Editing a minibinder against an Actinomycetes immunity protein domain

The target was Immunity protein 35 domain-containing protein, from Actinomycetes.

Target sequence: MAAERYRADSENGDHVADPSARTLTRLIATLDLADNTFVVIQPDDEDPDWFTSVVLLDPHTYEVERRDQRTSEHGKATMTNPATIAHDLTTWMTSRDLPDQPPRPTHFQNTP

Starting binder: MTKRERIRKIRKKFARKMRKRIKNGDFKDLSKEELYELFQQEAAEALGDIDDDETKRQLQIMFSAIARNLLALAKRLRQ

Structure prediction before any mutation:
Amino acid sequence: MAAERYRADSENGDHVADPSARTLTRLIATLDLADNTFVVIQPDDEDPDWFTSVVLLDPHTYEVERRDQRTSEHGKATMTNPATIAHDLTTWMTSRDLPDQPPRPTHFQNTP
Amino acid sequence: MTKRERIRKIRKKFARKMRKRIKNGDFKDLSKEELYELFQQEAAEALGDIDDDETKRQLQIMFSAIARNLLALAKRLRQ
């Protein structure tokens, strides 16, 4: 098991390694329109293949974004509950770690 | 200064500048599309001298998040 798989970084400078759903709930719930409006979650890689983010738009209104370069997935959703958001994010994040990755470049015979 | 500290400093400067200008009414007559273009232009200027690909990529993600928050702020203030 890797020591560090994900990182969460908020606008105010909070940085959390391998955030749990409970930690993500707390990070999202403490977002603030004045000076802490987003948290970004990425794999702890030099060149991350995906990210997800939560942006506070209005009191109790968040925009959740997901982007995965490997699958070309890119989506946004408006949500209101930090705990629900955190669980959705955790589910999506962990699905990125599946052993079967997007199409592999080579087998015995592999041409572009 | 660490990469994280540099990123935090740059994004904080960008966010404070744009929030202040929106609250001062500097963009009151701009359409949503014009505001978006302005935010993209300001973000590009903030990134223009950065050589490090990781730093630039992180800031691009974070500026996009800030811009969406700023659009919501501008919309509220137009009411």

All structures and binding outcomes here were computed, and none was measured.

Trial 1 set the binder edits Arg4Thr, Asn69Phe and Arg76His against the running best, initially the starting design: predicted far worse. The variant had no reliable pose. Originally, Arg4 in helix 1 lay against target His15. In helix 3, Asn69 touched target Thr37 and hydrogen-bonded to the Leu56 backbone, while Arg76 bonded to the Leu57 backbone and formed a salt bridge with Asp58. Losing these polar links may have mattered, but no edit was isolated.

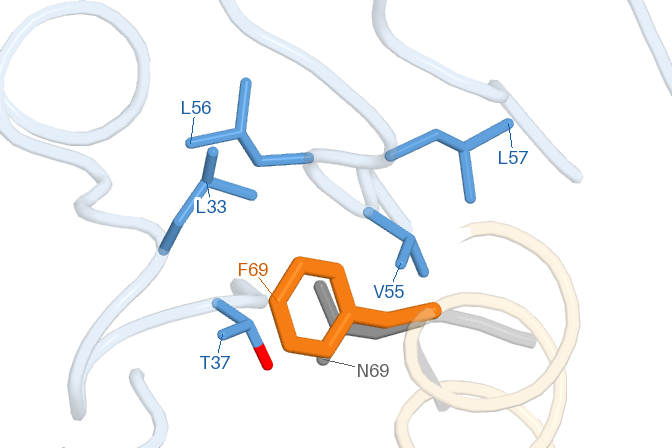
Asn69Phe overlaid on the earlier pose near target Thr37, Leu56 and Leu57, with the old side chain gray, the new one orange and target residues blue. Only one of the repeated predictions is pictured each time, with dashes for its possible hydrogen bonds; some don't hold up in repeat predictions, and the text doesn't count them.

Trial 2, with Arg19Gln, Arg57Tyr and Ile66Phe, was flagged as probably far looser than the running best. The modelled pose changed. Binder residue 19, in helix 1, traded its salt bridge with target Glu11 for hydrogen bonds to Glu11 and the Asp35 backbone. In helix 3, Tyr57 engaged target Arg7, Asp44 and Glu46, where arginine had only grazed Pro48 and Gln69. Phe66 kept the contact with target Phe38 and added Glu11. The new contacts evidently did not make up for what was lost.

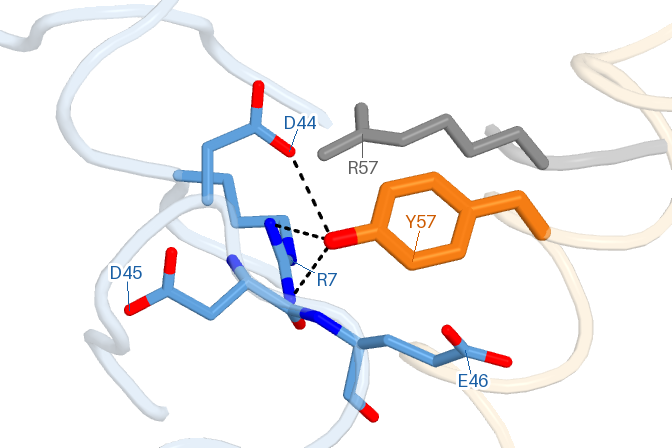
Arg57Tyr near target Arg7, Asp44 and Glu46, with the old binder overlaid on the new pose.

In trial 3, with the running best as the baseline, Arg8Gln sharply lowered predicted affinity. Arg8, in helix 1, had hydrogen-bonded to the backbone of target Asn12 and rested on Gly13. With the shorter, neutral glutamine, no dependable pose emerged, suggesting that this design relied on arginine's reach or charge at that edge.

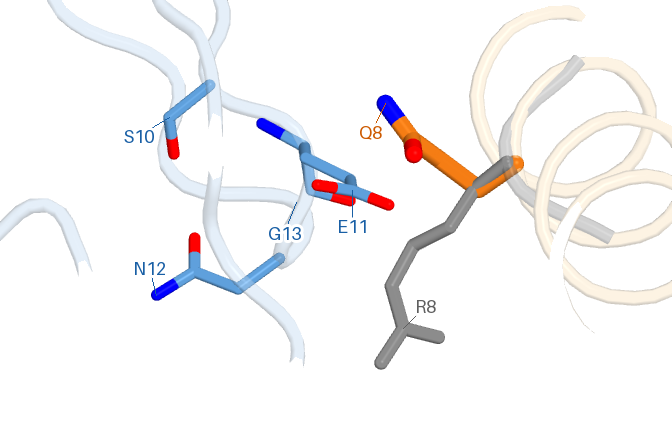
Arg8Gln overlaid on the earlier pose beside target Glu11, Asn12 and Gly13.

Trial 4 compared Arg11Leu with the running best: predicted far worse. Arg11, in helix 1, had bonded to the backbone of target Ser10 and Glu11, which leucine's side chain cannot do, and Leu11 merely brushed them. The pose shifted, bringing binder Ala15, Met62 and Arg68 against target Glu11, Asp9 and Phe51, respectively. However, binder Gln58 lost its bond to target Gln42, and Ile61 left Val40 and Phe51. In this setting, Arg11 seemed to help position the whole binder.

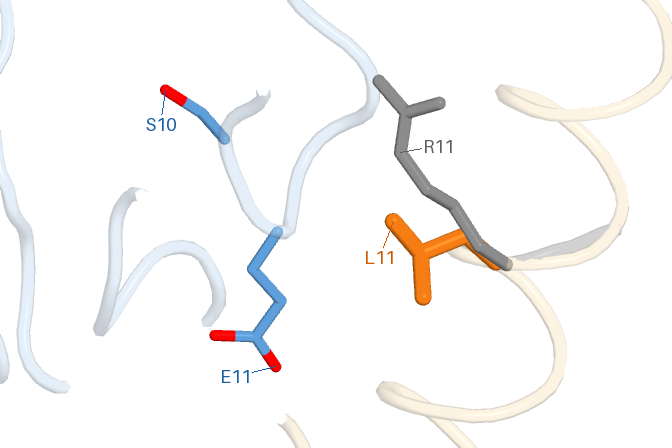
Arg11Leu beside target Ser10 and Glu11, with the old binder overlaid on the new pose.

Trial 5, combining Arg57Phe, Ala65Ile and Ile66Asn in helix 3, probably bound far more loosely than the running best, by prediction. No pose could be trusted. Arg57 had been peripheral, but Ala65 and Ile66 both sat on target Phe38. Adding branched bulk and a polar amide against that ring could have spoiled the fit, though the edits' shares were unknown.

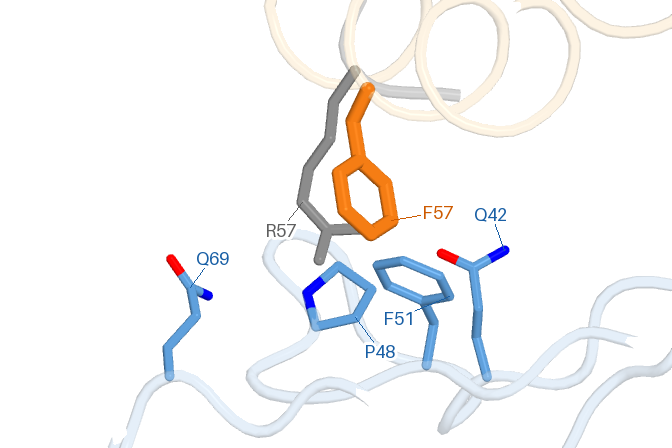
Arg57Phe overlaid on the earlier pose near target Pro48, Phe51 and Gln69.

In trial 6, Asn69Pro greatly reduced predicted affinity relative to the running best. The variant had no settled pose. Proline cannot donate the hydrogen bond that Asn69 made to the target Leu56 backbone, and it tends to kink a helix. Either effect could explain the result.

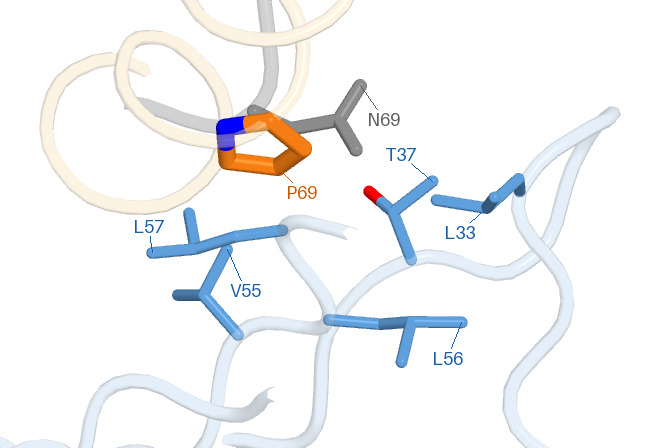
Asn69Pro overlaid on the earlier pose near target Thr37 and Leu56.

Trial 7 set Glu54Asp, Gln58Arg and Asn69His against the running best: predicted far worse. Again the pose was uncertain. Glu54 had only skimmed target Arg7 and Glu46, whereas Gln58 and Asn69 had bonded to target Gln42 and Leu56. Every variant replacing Asn69 had fared badly, consistent with a need for its small amide, although only the proline was tested alone.

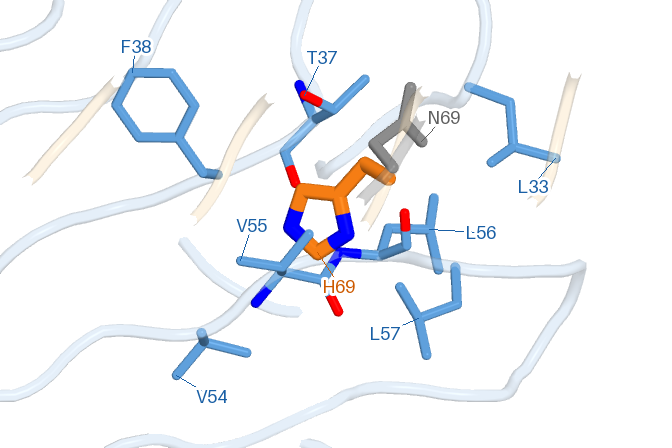
Asn69His overlaid on the earlier pose near target Thr37, Phe38 and Leu56.

Trial 8, Glu54Ala, was flagged as probably tighter than the running best in the model. At this position early in helix 3, alanine only grazed target Glu46 and Asp47. Binder Lys3 gained a salt bridge with Glu46, while Arg11 lost its bond to the target Ser10 backbone. Removing a negative charge near acidic target residues plausibly eased repulsion, which the aspartate of trial 7 would have retained. Glu54Ala was carried forward as the running best.

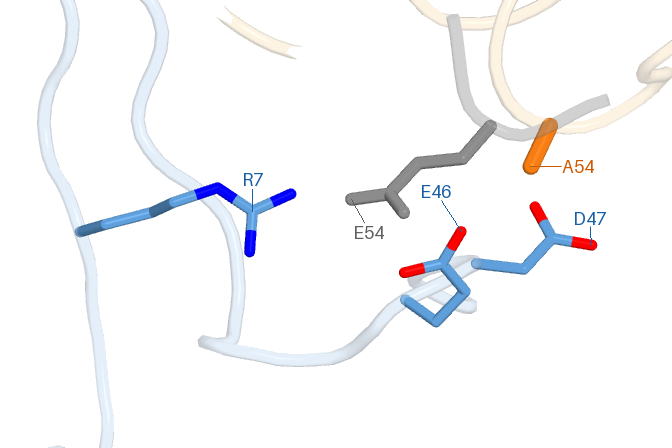
Glu54Ala near target Arg7, Glu46 and Asp47.

In trial 9, with the new running best as the baseline, Arg11Val, Ile61Trp and Ala65Met lowered predicted affinity. Val11 kept a contact that Arg11 now made with target Phe38, but lost Glu11. Trp61 stayed on target Phe51, left Val40, reached Glu65 and Arg67, and hydrogen-bonded to Ser53. Met65 spread from Phe38 onto Val40, Ser53 and Val55. Meanwhile, binder Arg4 lost its bond to target His15, and Gln58 moved from Gln42 to Glu46 and Pro48. The larger side chains may have covered more surface at the expense of existing bonds.

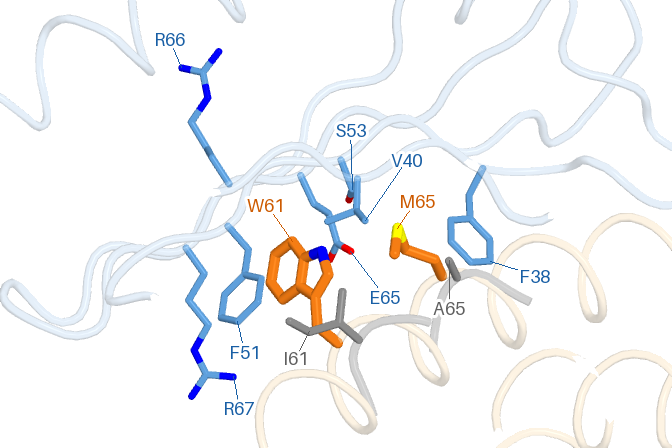
Ile61Trp and Ala65Met among target Phe38, Val40, Phe51 and Ser53.

Trial 10 compared Ala15Ser with the running best: predicted worse. In helix 1, serine hydrogen-bonded to target Glu11, which alanine had hardly reached. Binder Arg11 and Arg19 gained bonds to the backbone of target Ser10 and Leu33, but Arg11 left Phe38 and Arg4 lost its bond to His15. Those losses, or serine's weaker preference for helices, may have outweighed the gains.

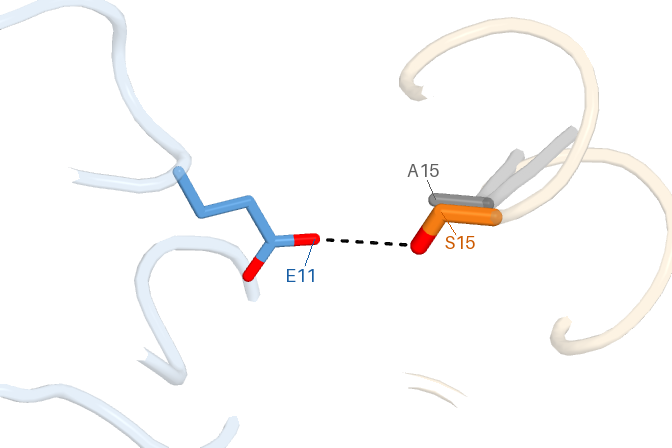
Ala15Ser beside target Glu11.

Trial 11, Gln58Tyr, was predicted to be probably looser than the running best. Tyrosine bonded to target Asp9 and leaned on Gln42 without keeping glutamine's hydrogen bond to it. The salt bridge from binder Lys3 to target Glu46 also disappeared. A flexible amide appeared to suit this polar pocket better than a rigid ring.

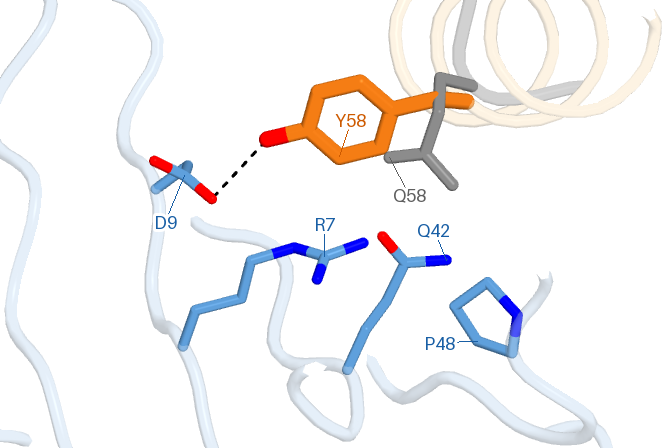
Gln58Tyr near target Arg7, Asp9 and Gln42.

In trial 12, Arg4Thr, Arg19Lys and Ile61Leu cut predicted affinity far below that of the running best. No convincing pose remained. Threonine was probably too short to reproduce Arg4's hold on target His15. The other edits looked conservative, but lysine could have altered the salt bridge to target Glu11, and leucine the fit on Val40 and Phe51. Arg4Thr had also featured in trial 1, but was never tested alone.

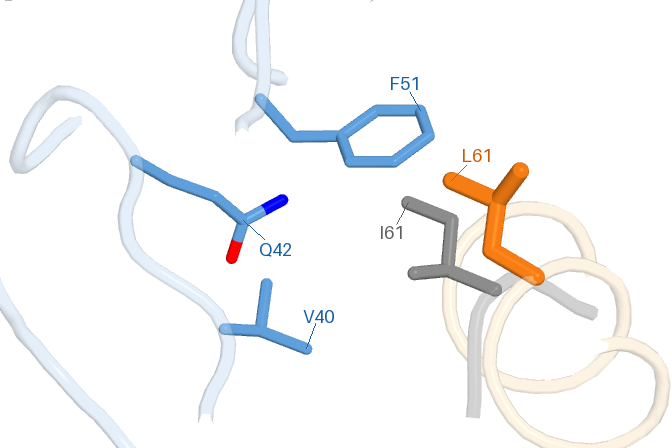
Ile61Leu overlaid on the earlier pose near target Val40, Gln42 and Phe51.

Trial 13 set Ile66Val against the running best: predicted worse. Both side chains rested on target Phe38, so the contacts did not explain the drop. Valine, one carbon smaller, may simply have covered the ring less well.

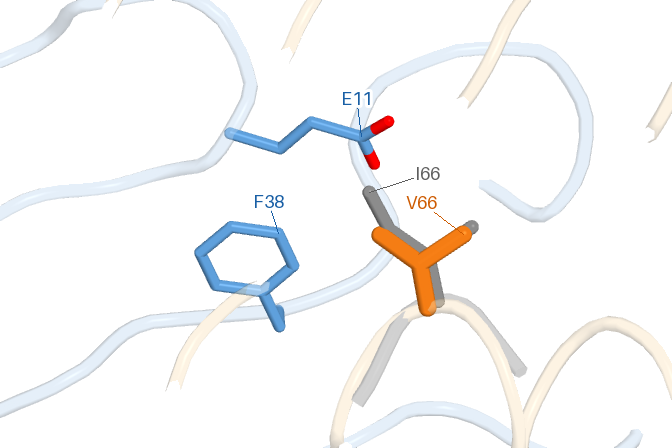
Ile66Val near target Glu11 and Phe38.

Trial 14, with Lys3Gln, Arg19Pro and Gln58Met, was flagged as probably far looser than the running best. The model found no reliable pose. The edits removed the groups behind the salt bridges to target Glu46 and Glu11 and the hydrogen bond to Gln42. Proline may also have distorted helix 1, and these effects could not be separated.

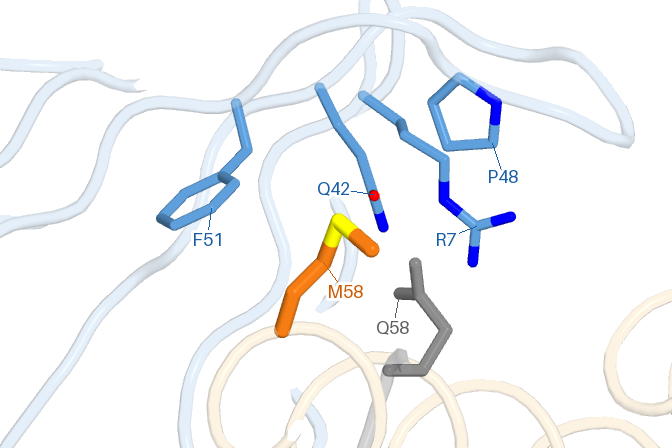
Gln58Met overlaid on the earlier pose near target Arg7, Gln42 and Phe51.

In trial 15, with the running best as the baseline, Arg8Gln, Arg11Leu and Lys20Arg raised predicted affinity. Gln8 stayed on target Gly13 and bonded to the backbone of Glu11 and Gly13 instead of Asn12. Leu11 gave up arginine's backbone bond but still nestled against target Glu11 and Phe38. Residue 20 made no lasting target contact before or after, and binder Arg57 gained contact with target Asp47. Arg8Gln and Arg11Leu had each been very costly alone in the starting design, so their effects apparently depended on each other, on Ala54 or on Arg20. All three edits were carried forward.

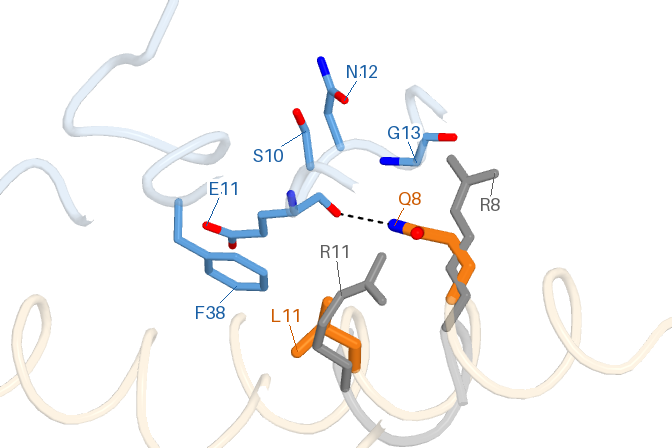
Arg11Leu and Arg8Gln near target Glu11, Asn12, Gly13 and Phe38.

Trial 16 compared Ala72Phe with the running best: predicted about equivalent. Late in helix 3, phenylalanine kept alanine's contact with target Leu57 and extended to Asp58. This edge seemed to accept bulk without rewarding it, and Ala72 was retained.

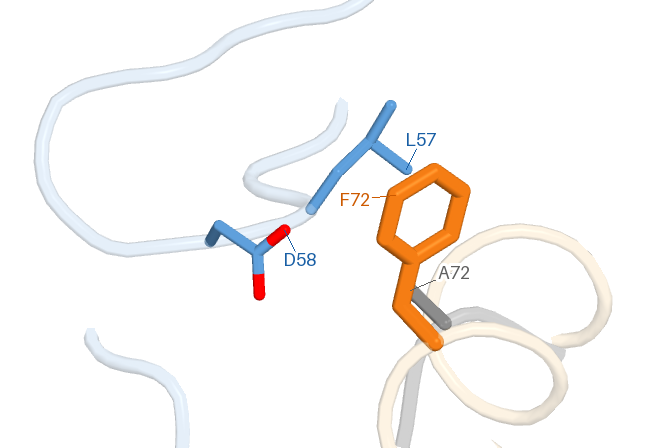
Ala72Phe beside target Leu57 and Asp58.

The overall best was the design from trial 15, carrying Arg8Gln, Arg11Leu, Lys20Arg and Glu54Ala. It was predicted to bind far better than the start, with a confidently modelled interface.

Final binder: MTKRERIQKILKKFARKMRRRIKNGDFKDLSKEELYELFQQEAAEALGDIDDDATKRQLQIMFSAIARNLLALAKRLRQ

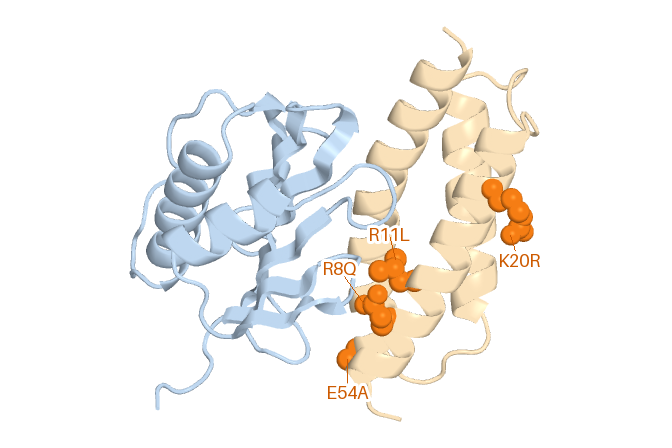
The final complex, with the target pale blue, the binder pale orange and side chains that differ from the start as orange spheres.

Overall, the predictions favored a closely fitted nonpolar center on the target's strands. Binder Leu11, Met62, Ala65 and Ile66 surrounded target Phe38, and Ile61 covered Val40 and Phe51. Valine at position 66 was less favorable, and larger residues at 61, 65 or 66 appeared only in combinations that lost ground.

Around that center, the predictions favored amides for hydrogen bonding: binder Gln58 to target Arg7 and Gln42, Asn69 to the Leu56 backbone, and Gln8 to the backbone of Glu11 and Gly13. Gln8 and Leu11 were supported only together, alongside Ala54 and Arg20. The best model also paired binder Arg19 with target Glu11, Arg57 with Asp47, Arg68 with Glu63 and Glu65, and Arg76 with Asp58, while Arg4 held His15. None of these arginines was edited alone. Near target Glu46 and Asp47, position 54 did better small and neutral than acidic.

The predictions argued against proline within the contact helices, tyrosine at 58 and serine at 15. More broadly, they disfavored edits that gained new contacts while displacing established ones.